# Nanobody substitutions against a Marimonas DUF1311 protein

The target is a DUF1311 domain-containing protein from Marimonas, and the sequence used here may be just one domain of it.

Target sequence: MTVKRVLTATVFCLGQATVPVLAGVDLTAAETCMAQQIASGQNPALCLDTAHADCLLSPADAPAVATLCFTEARKAWDAGIAAEMARIRDNAPEKIAAIAAIEVKYDLLTGLTQCDRMEELAKVASEEPADSIQRQKARCTASSAGLAYLRLRYRGSDIE

The binder is a 113-residue nanobody (VHH).

Starting design: DVQLQASGGGSVQAGGSLRLSCVASQNINNFMSFGWYRQVPGSQRERVALIKYGRTRIAGSVEGRFTISRDNAKNSIYLQMNNLKPEDSAVYYCRAFRSGTYWGQGTQVTVSS

The predicted pose of the binder on its target:
């Protein structure tokens, strides 16, 4: 069974719904996790490690593999943010949509800025190899975008 | 695969009370929010109550008369409707949100003068 080429191609025209899991992030599972963490008074940021489990299982001696994995996860989170902002703009009053846009913008800005700061500190203050530092940054940026997505979905849960 | 079963509607006299129930087919902790909406024929649905865990919002037209609550053990969301008025007559729907919206089938509430 040549499942490997099926997983990488996504070209099979057979109406296979491309589920979020095949794209590296299961958006529905991440939202469920956030709802559960809030319900139990826990930190929703823990949901990002669950969502990135495949990336975190990558071998430690191949940091570039994990970096690519987190980069793809980041793209999925960004696409989710764009889709949710479009839904909010289409279905909420203009003022509500503007507030949501401002909130997600600053969630991303704050998180990504911290990732840049952590990278600069690691380059100066640690003996970590460059590819390990890049893996740490890729995880940081993916997790920042993921948290921004989840917070935006929670705010948008009022909107039809 | 998410199913919401709304019940508890019926006919009451003005000033009476009803309690609507919405039972979910999954753990209600899996959802980001729940709401109760109502619709009269020819009109758009309007939200009367929203709950995000312990935080609630009630529409101004029913504030002080309606209360929304959740019971995690029974996978249920409730709408307690007190001091009912004829203008509260409508089909009431529960809504759940997770990756999208899920609607219950609705339950009729009729308030006679």
């Amino acid at each position: 069974m040549t499942v490997k080429r099926v997983l990488t191609a996504t070209v099979f025209c057979l109406g296979q719904a491309t589920v979020p899991v095949l794209a590296g992030v299961d958006l529905t599972a991440a939202e469920t996790c956030m709802a559960q963490q809030i319900a139990s008074g826990q930190n929703p940021a823990l949901c990002l490690d669950t969502a990135h489990a495949d990336c975190l299982l990558s071998p430690a001696d191949a940091p570039a593999v994990a970096t690519l994995c987190f980069t793809e996860a980041r793209k999925a989170w960004d696409a989710g943010i764009a889709a949710e902002m479009a839904r909010i703009r289409d279905n909420a009053p203009e003022k509500i949509a503007a507030i949501a846009a401002i909130e997600v913008k600053y969630d991303l800005l704050t998180g990504l800025t911290q990732c840049d700061r952590m990278e600069e500190l690691a380059k100066v203050a640690s003996e970590e190899p460059a590819d390990s530092i890049q893996r740490q940054k890729a995880r940081c940026t993916a997790s920042s975008a993921g948290l921004a997505y989840l917070r935006l979905r929670y705010r948008g849960s009022d909107i039809e | 695969d998410v199913q919401l079963q709304a019940s508890g509607g019926g006919s009451v006299q003005a000033g009476g009370s009803l309690r609507l129930s919405c039972v979910a087919s999954q753990n209600i902790n899996n959802f980001m929010s729940f709401g109760w909406y109502r619709q009269v024929p020819g009109s758009q649905r309007e939200r009367v109550a929203l709950i995000k865990y312990g935080r609630t919002r009630i529409a101004g037209s029913v504030e002080g008369r309606f209360t929304i609550s959740r019971d995690n053990a029974k996978n249920s969301i409730y709408l307690q409707m007190n001091n009912l008025k004829p203008e509260d007559s409508a089909v009431y729907y529960c809504r759940a949100f997770r990756s999208g919206t899920y609607w219950g089938q609705g339950t009729q509430v009729t308030v006679s003068s």

The target's site is mostly helical. It takes in the stretch from T28 to A39, the charged residues E84 and R87, and the C-terminal segment from R153 to E160, which ends in a loop. Residues are numbered sequentially along each chain, without an antibody numbering scheme.

The structures are models, so every effect on binding described here is a prediction. Each round makes substitutions in the nanobody and compares the variant with the reference, the best design up to that point.

## Round 1: M32W

M32, in CDR1, nestles among the target's E31, M34, R153, Y154 and S157. Replacing it with tryptophan is predicted to be strongly damaging. The variant has no reliable bound pose, probably because a rigid indole is too bulky for the space that flexible methionine fills. The starting design remains the reference.

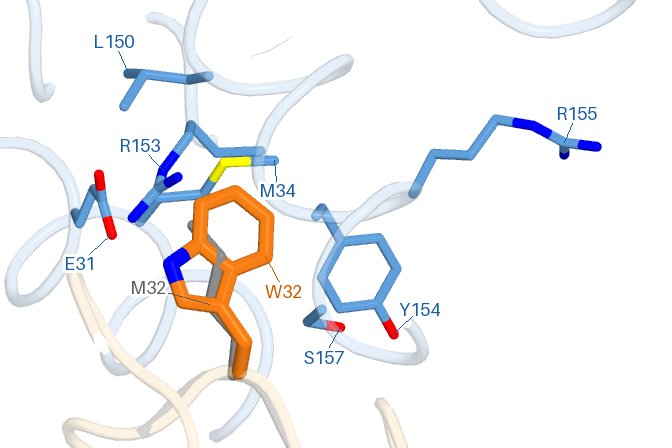
M32W is overlaid on the reference pose near target E31, M34, R153 and Y154, with the old side chain gray, the new one orange and target residues blue. Only one of the repeated predictions is pictured each time, with dashes for its possible hydrogen bonds; the discussion ignores those that don't recur across predictions.

## Round 2: R98G

R98, in CDR3, only grazes the target's T28, E31 and T32. Glycine here is predicted to be neutral and is not kept. The G98 backbone forms a hydrogen bond to target R153, but the binder's S99 loses its hydrogen bonds to T28 and E31, and its W103 leaves E160. The gain and the losses may cancel.

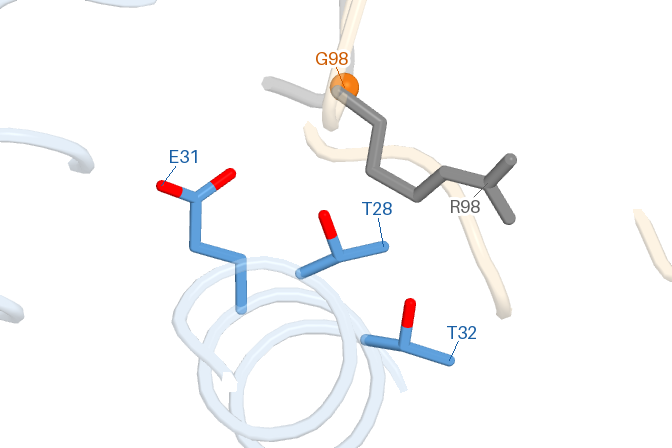
R98G is shown with target T28, E31 and T32.

## Round 3: N30K

N30, in CDR1, rests against target T32 and hydrogen-bonds to Q36. The calculation disfavors lysine, so N30 stays. No dependable pose emerges. A short, neutral amide can both donate and accept hydrogen bonds, and it plausibly suits this uncharged patch of helix better than a long cation.

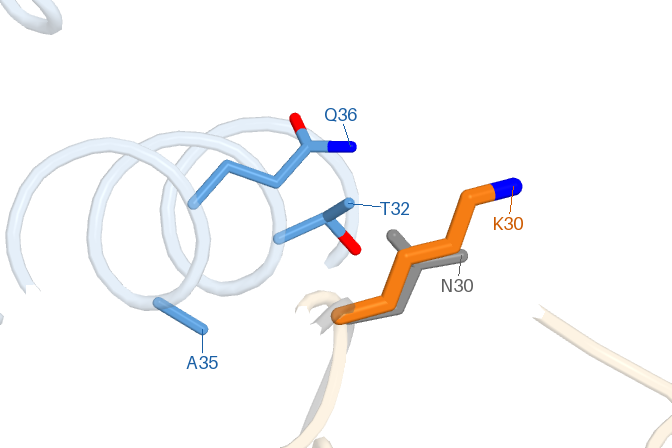
N30K is shown with target T32, A35 and Q36.

## Round 4: Y53F and F97Y

Y53, in CDR2, lies against target I38 and Y154, while F97, in CDR3, contacts R87, R153 and S157. Moving the hydroxyl from one ring to the other is predicted to be tolerated, with no clear gain, and the reference is unchanged.

F53 adds contacts with target A35 and A39, and Y97 hydrogen-bonds to E84, R87 and R153 and touches G156. Elsewhere, the binder's R98 meets T28, while its M32 loses R153 and its W103 loses E160. The new polar bonds may only repay those losses and the cost of shedding water.

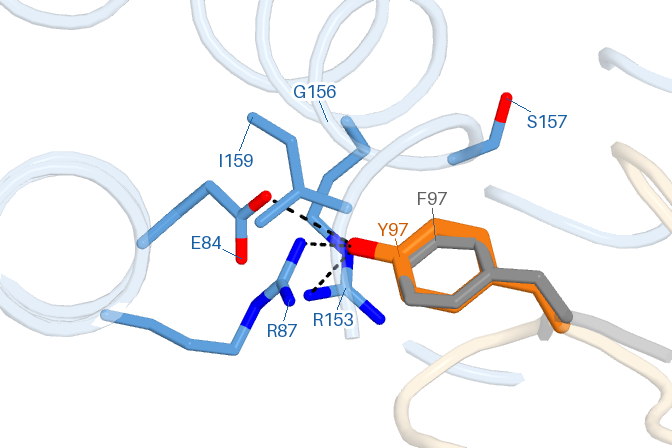
F97Y is shown with target E84, R87, R153 and S157.

## Round 5: R95H

R95, in CDR3, hydrogen-bonds to the backbone of target S157 and I159, although it sits near the like charge of R87. Histidine is predicted to be deleterious and is dropped. The model cannot place this variant with confidence. Histidine is probably too short to reach those backbone groups, which may matter more than relieving the repulsion.

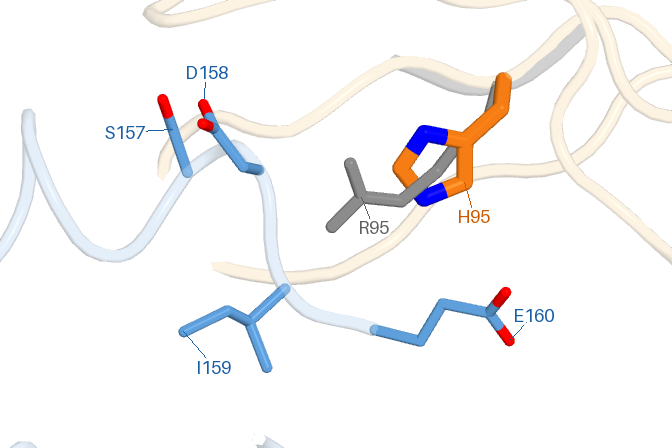
R95H is overlaid on the reference pose beside target S157, D158, I159 and E160.

## Round 6: M32L

Leucine replaces M32, the CDR1 residue surrounded by target E31, M34, R153, Y154 and S157. The change is predicted to be advantageous, and this variant becomes the reference. L32 keeps all those neighbors and adds A35. Being hydrophobic, similar in volume to methionine and less flexible, leucine likely fills the space without the crowding inferred for tryptophan.

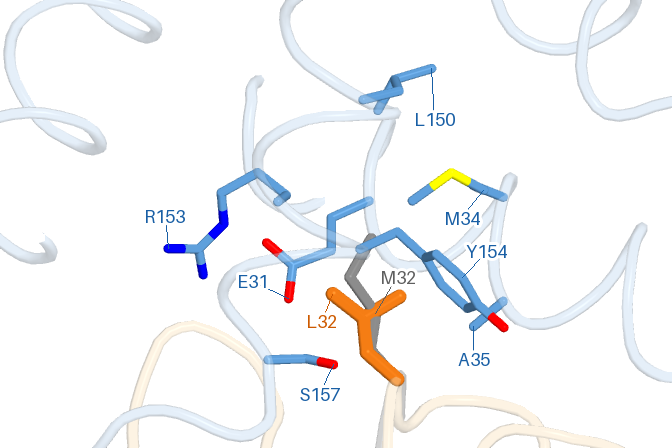
M32L is shown with target E31, M34, A35, R153, Y154 and S157.

## Round 7: N30F and F97Q

N30 touches target T32 and hydrogen-bonds to Q36, and the F97 ring lies against R87, R153 and S157. The pair of substitutions is strongly disfavored by the calculation, and neither is kept. There is no trustworthy pose to inspect. F30 cannot make the side-chain hydrogen bond, and Q97 gives up a flat surface suited to arginine neighbors, so either or both could be responsible.

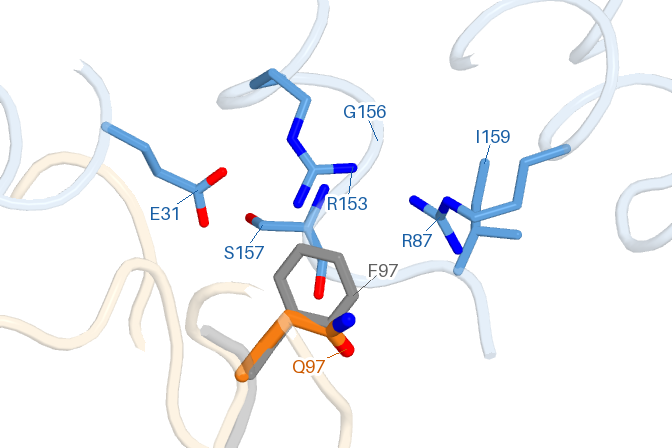
F97Q is overlaid on the reference pose near target R87, R153 and S157.

## Round 8: N29V

N29, in CDR1, sits against target A39. Valine is predicted to be damaging, so the reference keeps asparagine. The variant's placement is uncertain, and the contacts do not explain the result, since valine should be a reasonable neighbor for alanine. One possibility is that asparagine supports a loop shape that a β-branched residue resists.

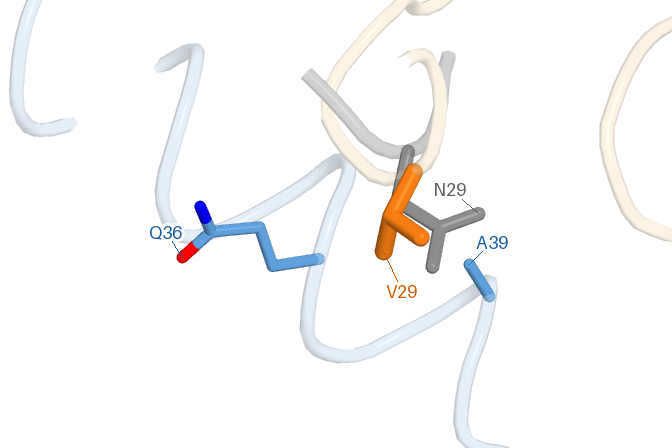
N29V is overlaid on the reference pose next to target Q36 and A39.

## Round 9: S33P and S99R

S33, in CDR1, contacts target S157 and hydrogen-bonds to its backbone. S99, in CDR3, hydrogen-bonds to T28 and, through its own backbone, to E31. Together the substitutions are predicted to be highly deleterious, and both serines stay. The calculation finds no convincing pose. Proline removes a hydroxyl and constrains the backbone, while arginine may crowd a close approach to the helix, but their effects cannot be separated.

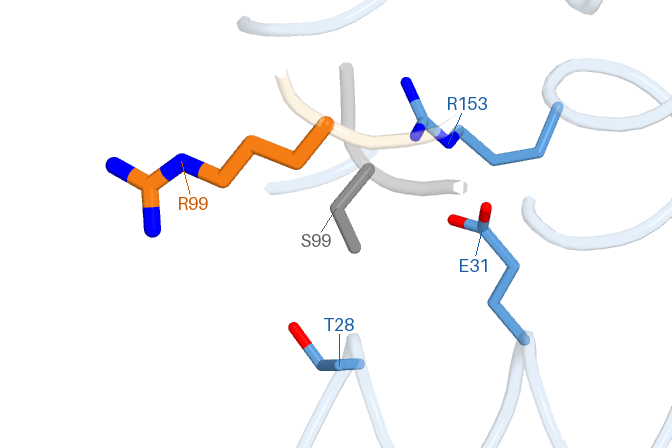
S99R is overlaid on the reference pose near target T28, E31 and R153.

## Round 10: R95N

Asparagine takes the place of R95, which hydrogen-bonds to the backbone of target S157 and I159. The calculation strongly disfavors it, and it is set aside. No reliable complex results. An amide can donate hydrogen bonds, but this one likely falls well short of arginine's reach.

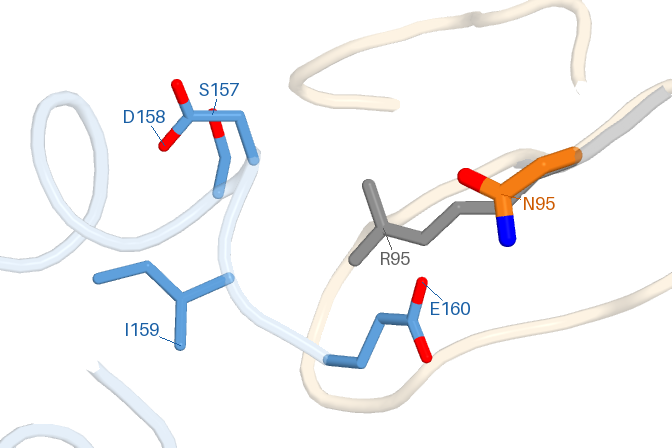
R95N is overlaid on the reference pose beside target S157 through E160.

## Round 11: R95S

Serine now replaces R95, the partner of the target backbone at S157 and I159. This substitution is predicted to be severely damaging, and R95 stays. The pose is again unresolved. Histidine, asparagine and serine all give up both length and a full positive charge, so either property may be what counts near the target's acidic C-terminus.

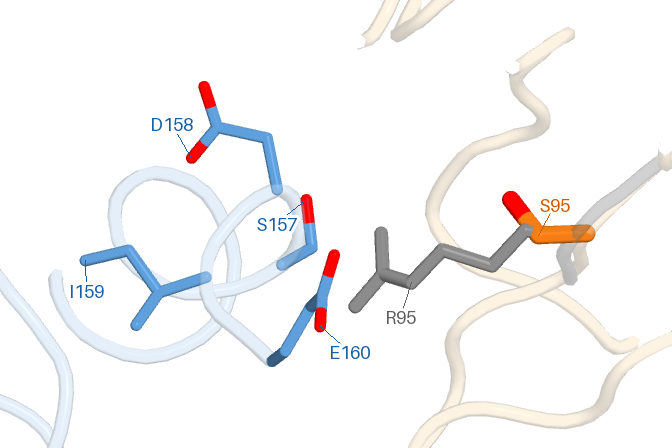
R95S is overlaid on the reference pose with target S157, D158, I159 and E160.

## Round 12: R98G

In the reference carrying L32, R98 hydrogen-bonds to target T32. Glycine is predicted to be beneficial here, giving a new reference with L32 and G98.

The G98 backbone hydrogen-bonds to target R153. In the binder's framework, Y37 gains a hydrogen bond and R47 a salt bridge, both with E160. Meanwhile, the binder's L32 loses M34 and A35, and its R95 loses the bond to S157. Removing the side chain may let the nanobody settle differently against the C-terminal segment. The same substitution is predicted to be neutral alongside M32 in round 2, so its value appears to depend on its surroundings.

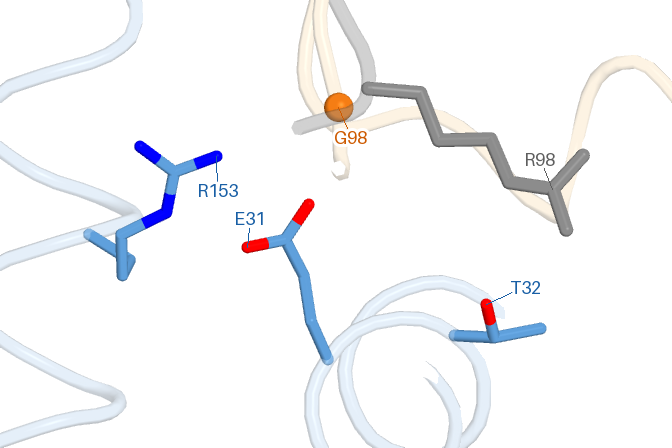
R98G is shown with target E31, T32 and R153.

## Round 13: L32I and G98S

L32 contacts target E31, R153 and S157, and G98 makes its backbone hydrogen bond to R153. The combination is predicted to be strongly deleterious, leaving the reference as it is. No bound arrangement is credible enough to analyze. Isoleucine branches closer to the backbone than leucine, and serine restricts conformations open to glycine. Either could spoil the fit around target R153.

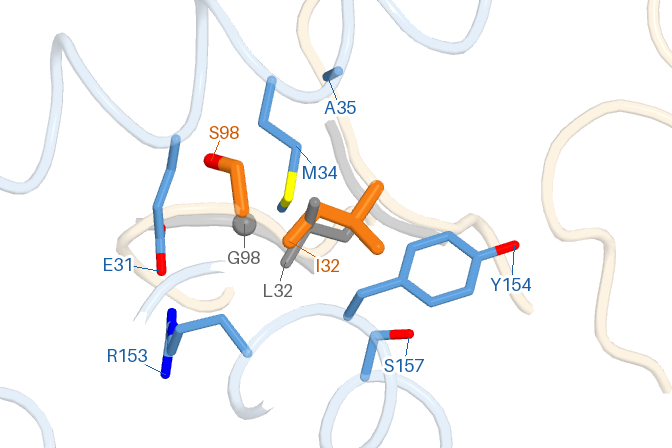
L32I and G98S are shown with target E31, R153, Y154 and S157.

## Round 14: L32S and S99I

L32 sits against target E31, R153 and S157, while S99 touches T28 and hydrogen-bonds through its backbone to E31. The calculation heavily disfavors this pair, and it is discarded. The variant lacks a well-defined pose. Serine probably leaves the space at position 32 underfilled and isoleucine may be too bulky at 99, though neither is tested alone.

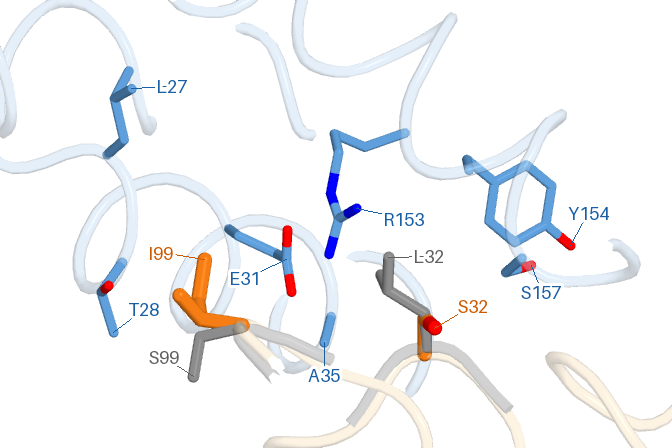
S99I and L32S are overlaid on the reference pose near target T28, E31, R153 and S157.

## Round 15: R57K

R57, in CDR2, makes only marginal contact with target D158. Lysine is predicted to be tolerated but brings no advantage, so R57 stays. K57 forms a salt bridge with D158, while the binder's Y37 loses its hydrogen bond to E160. The charge is conserved, and one polar contact seems simply to replace another.

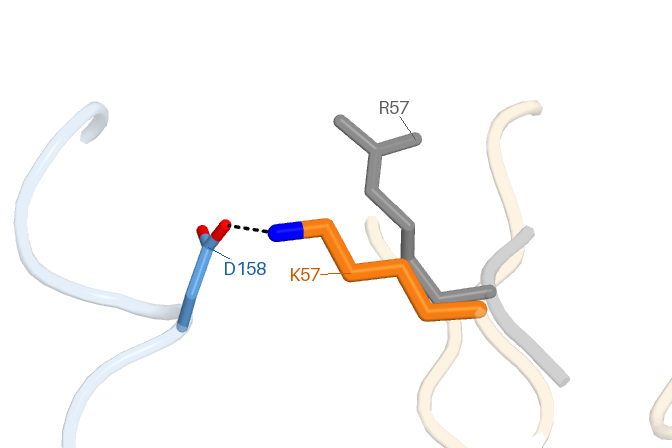
R57K is shown with target D158.

## Round 16: Y53V and F97Y

Y53 now lies against target A35, I38, A39 and Y154, and F97 against R87, R153 and S157. This pair is favored by the calculation and joins L32 and G98 in the reference.

V53 keeps contact with target I38 and A39, and its backbone hydrogen-bonds to Y154. Y97 hydrogen-bonds to R87 and R153 while still resting against R153 and S157. The binder's L32 regains A35, and its Y37 loses the hydrogen bond to E160. A smaller hydrophobic residue may let CDR2 approach more closely, while tyrosine offers the arginines both a ring and an acceptor. Neither substitution can take sole credit, as round 4 tests F97Y with a different partner and background.

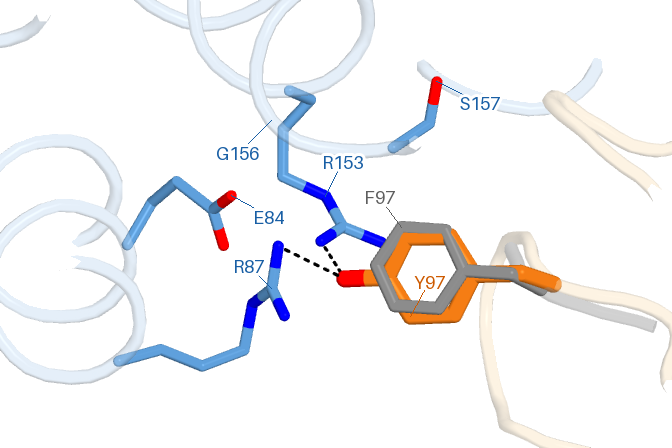
F97Y is shown with target E84, R87, R153, G156 and S157.

## Round 17: Y97R

Y97 hydrogen-bonds to target R87 and R153 and lies against R153 and S157. Arginine is predicted to be damaging, and tyrosine is retained. R97 still touches S157, but it loses the hydrogen bonds and brings a positive charge close to both target arginines. Repulsion and the missing ring likely outweigh a new salt bridge between the binder's R95 and target E160.

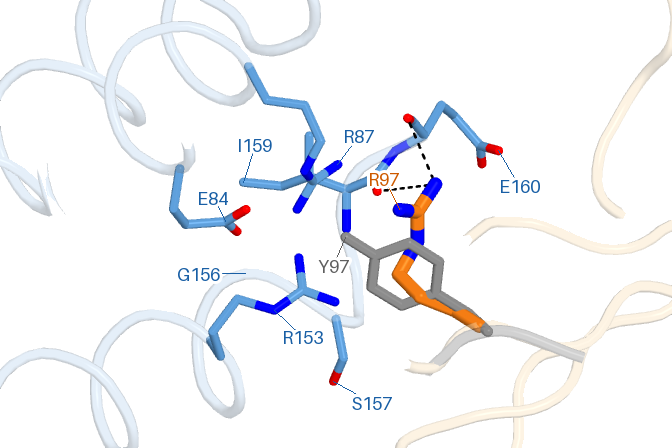
Y97R is shown with target E84, R87, R153 and S157.

## The resulting design

The best design overall comes from round 16 and carries M32L, Y53V, F97Y and R98G. It is predicted to be far better than the starting design, although its modeled interface is only moderately confident.

Final design: DVQLQASGGGSVQAGGSLRLSCVASQNINNFLSFGWYRQVPGSQRERVALIKVGRTRIAGSVEGRFTISRDNAKNSIYLQMNNLKPEDSAVYYCRAYGSGTYWGQGTQVTVSS

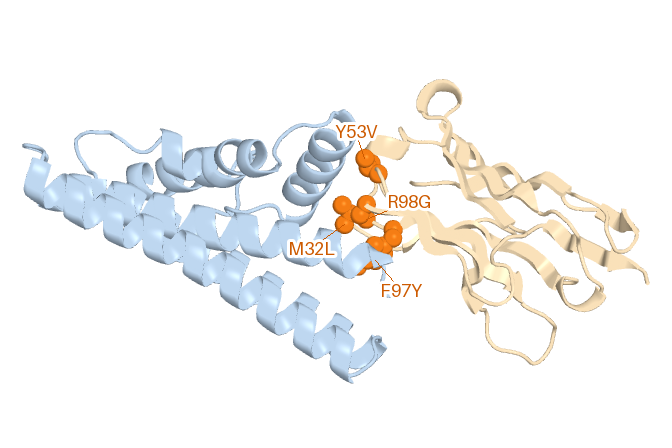
The whole final complex is shown with the target pale blue, the binder pale orange and the side chains that differ from the start as orange spheres.

## What this target wants from a binder

The predictions favor a medium-sized hydrophobic residue at binder position 32, with leucine fitting between the target's E31–A35 stretch and R153, Y154 and S157. With leucine in place, they favor glycine at 98, whose backbone bonds to R153. They also favor, as a pair, valine at 53 against target I38 and A39 and tyrosine at 97 facing R87 and R153.

The target's acidic end is met by positive charge in the model: the binder's K52, R55 and R57 pair with D158, and its R47 with E160. Of these, only position 57 is varied, and lysine is tolerated. Arginine is preferred at 95 over every shorter replacement tried, although the final model shows no contact to explain this. Along the target's T28–A39 helix, the predictions favor keeping the binder's N29 and N30. Serine at 33 and 99 is also the safer choice, though these are changed only in pairs.

The calculations argue against tryptophan at 32, valine at 29, lysine at 30, and a positive charge at 97, where the target already presents arginines.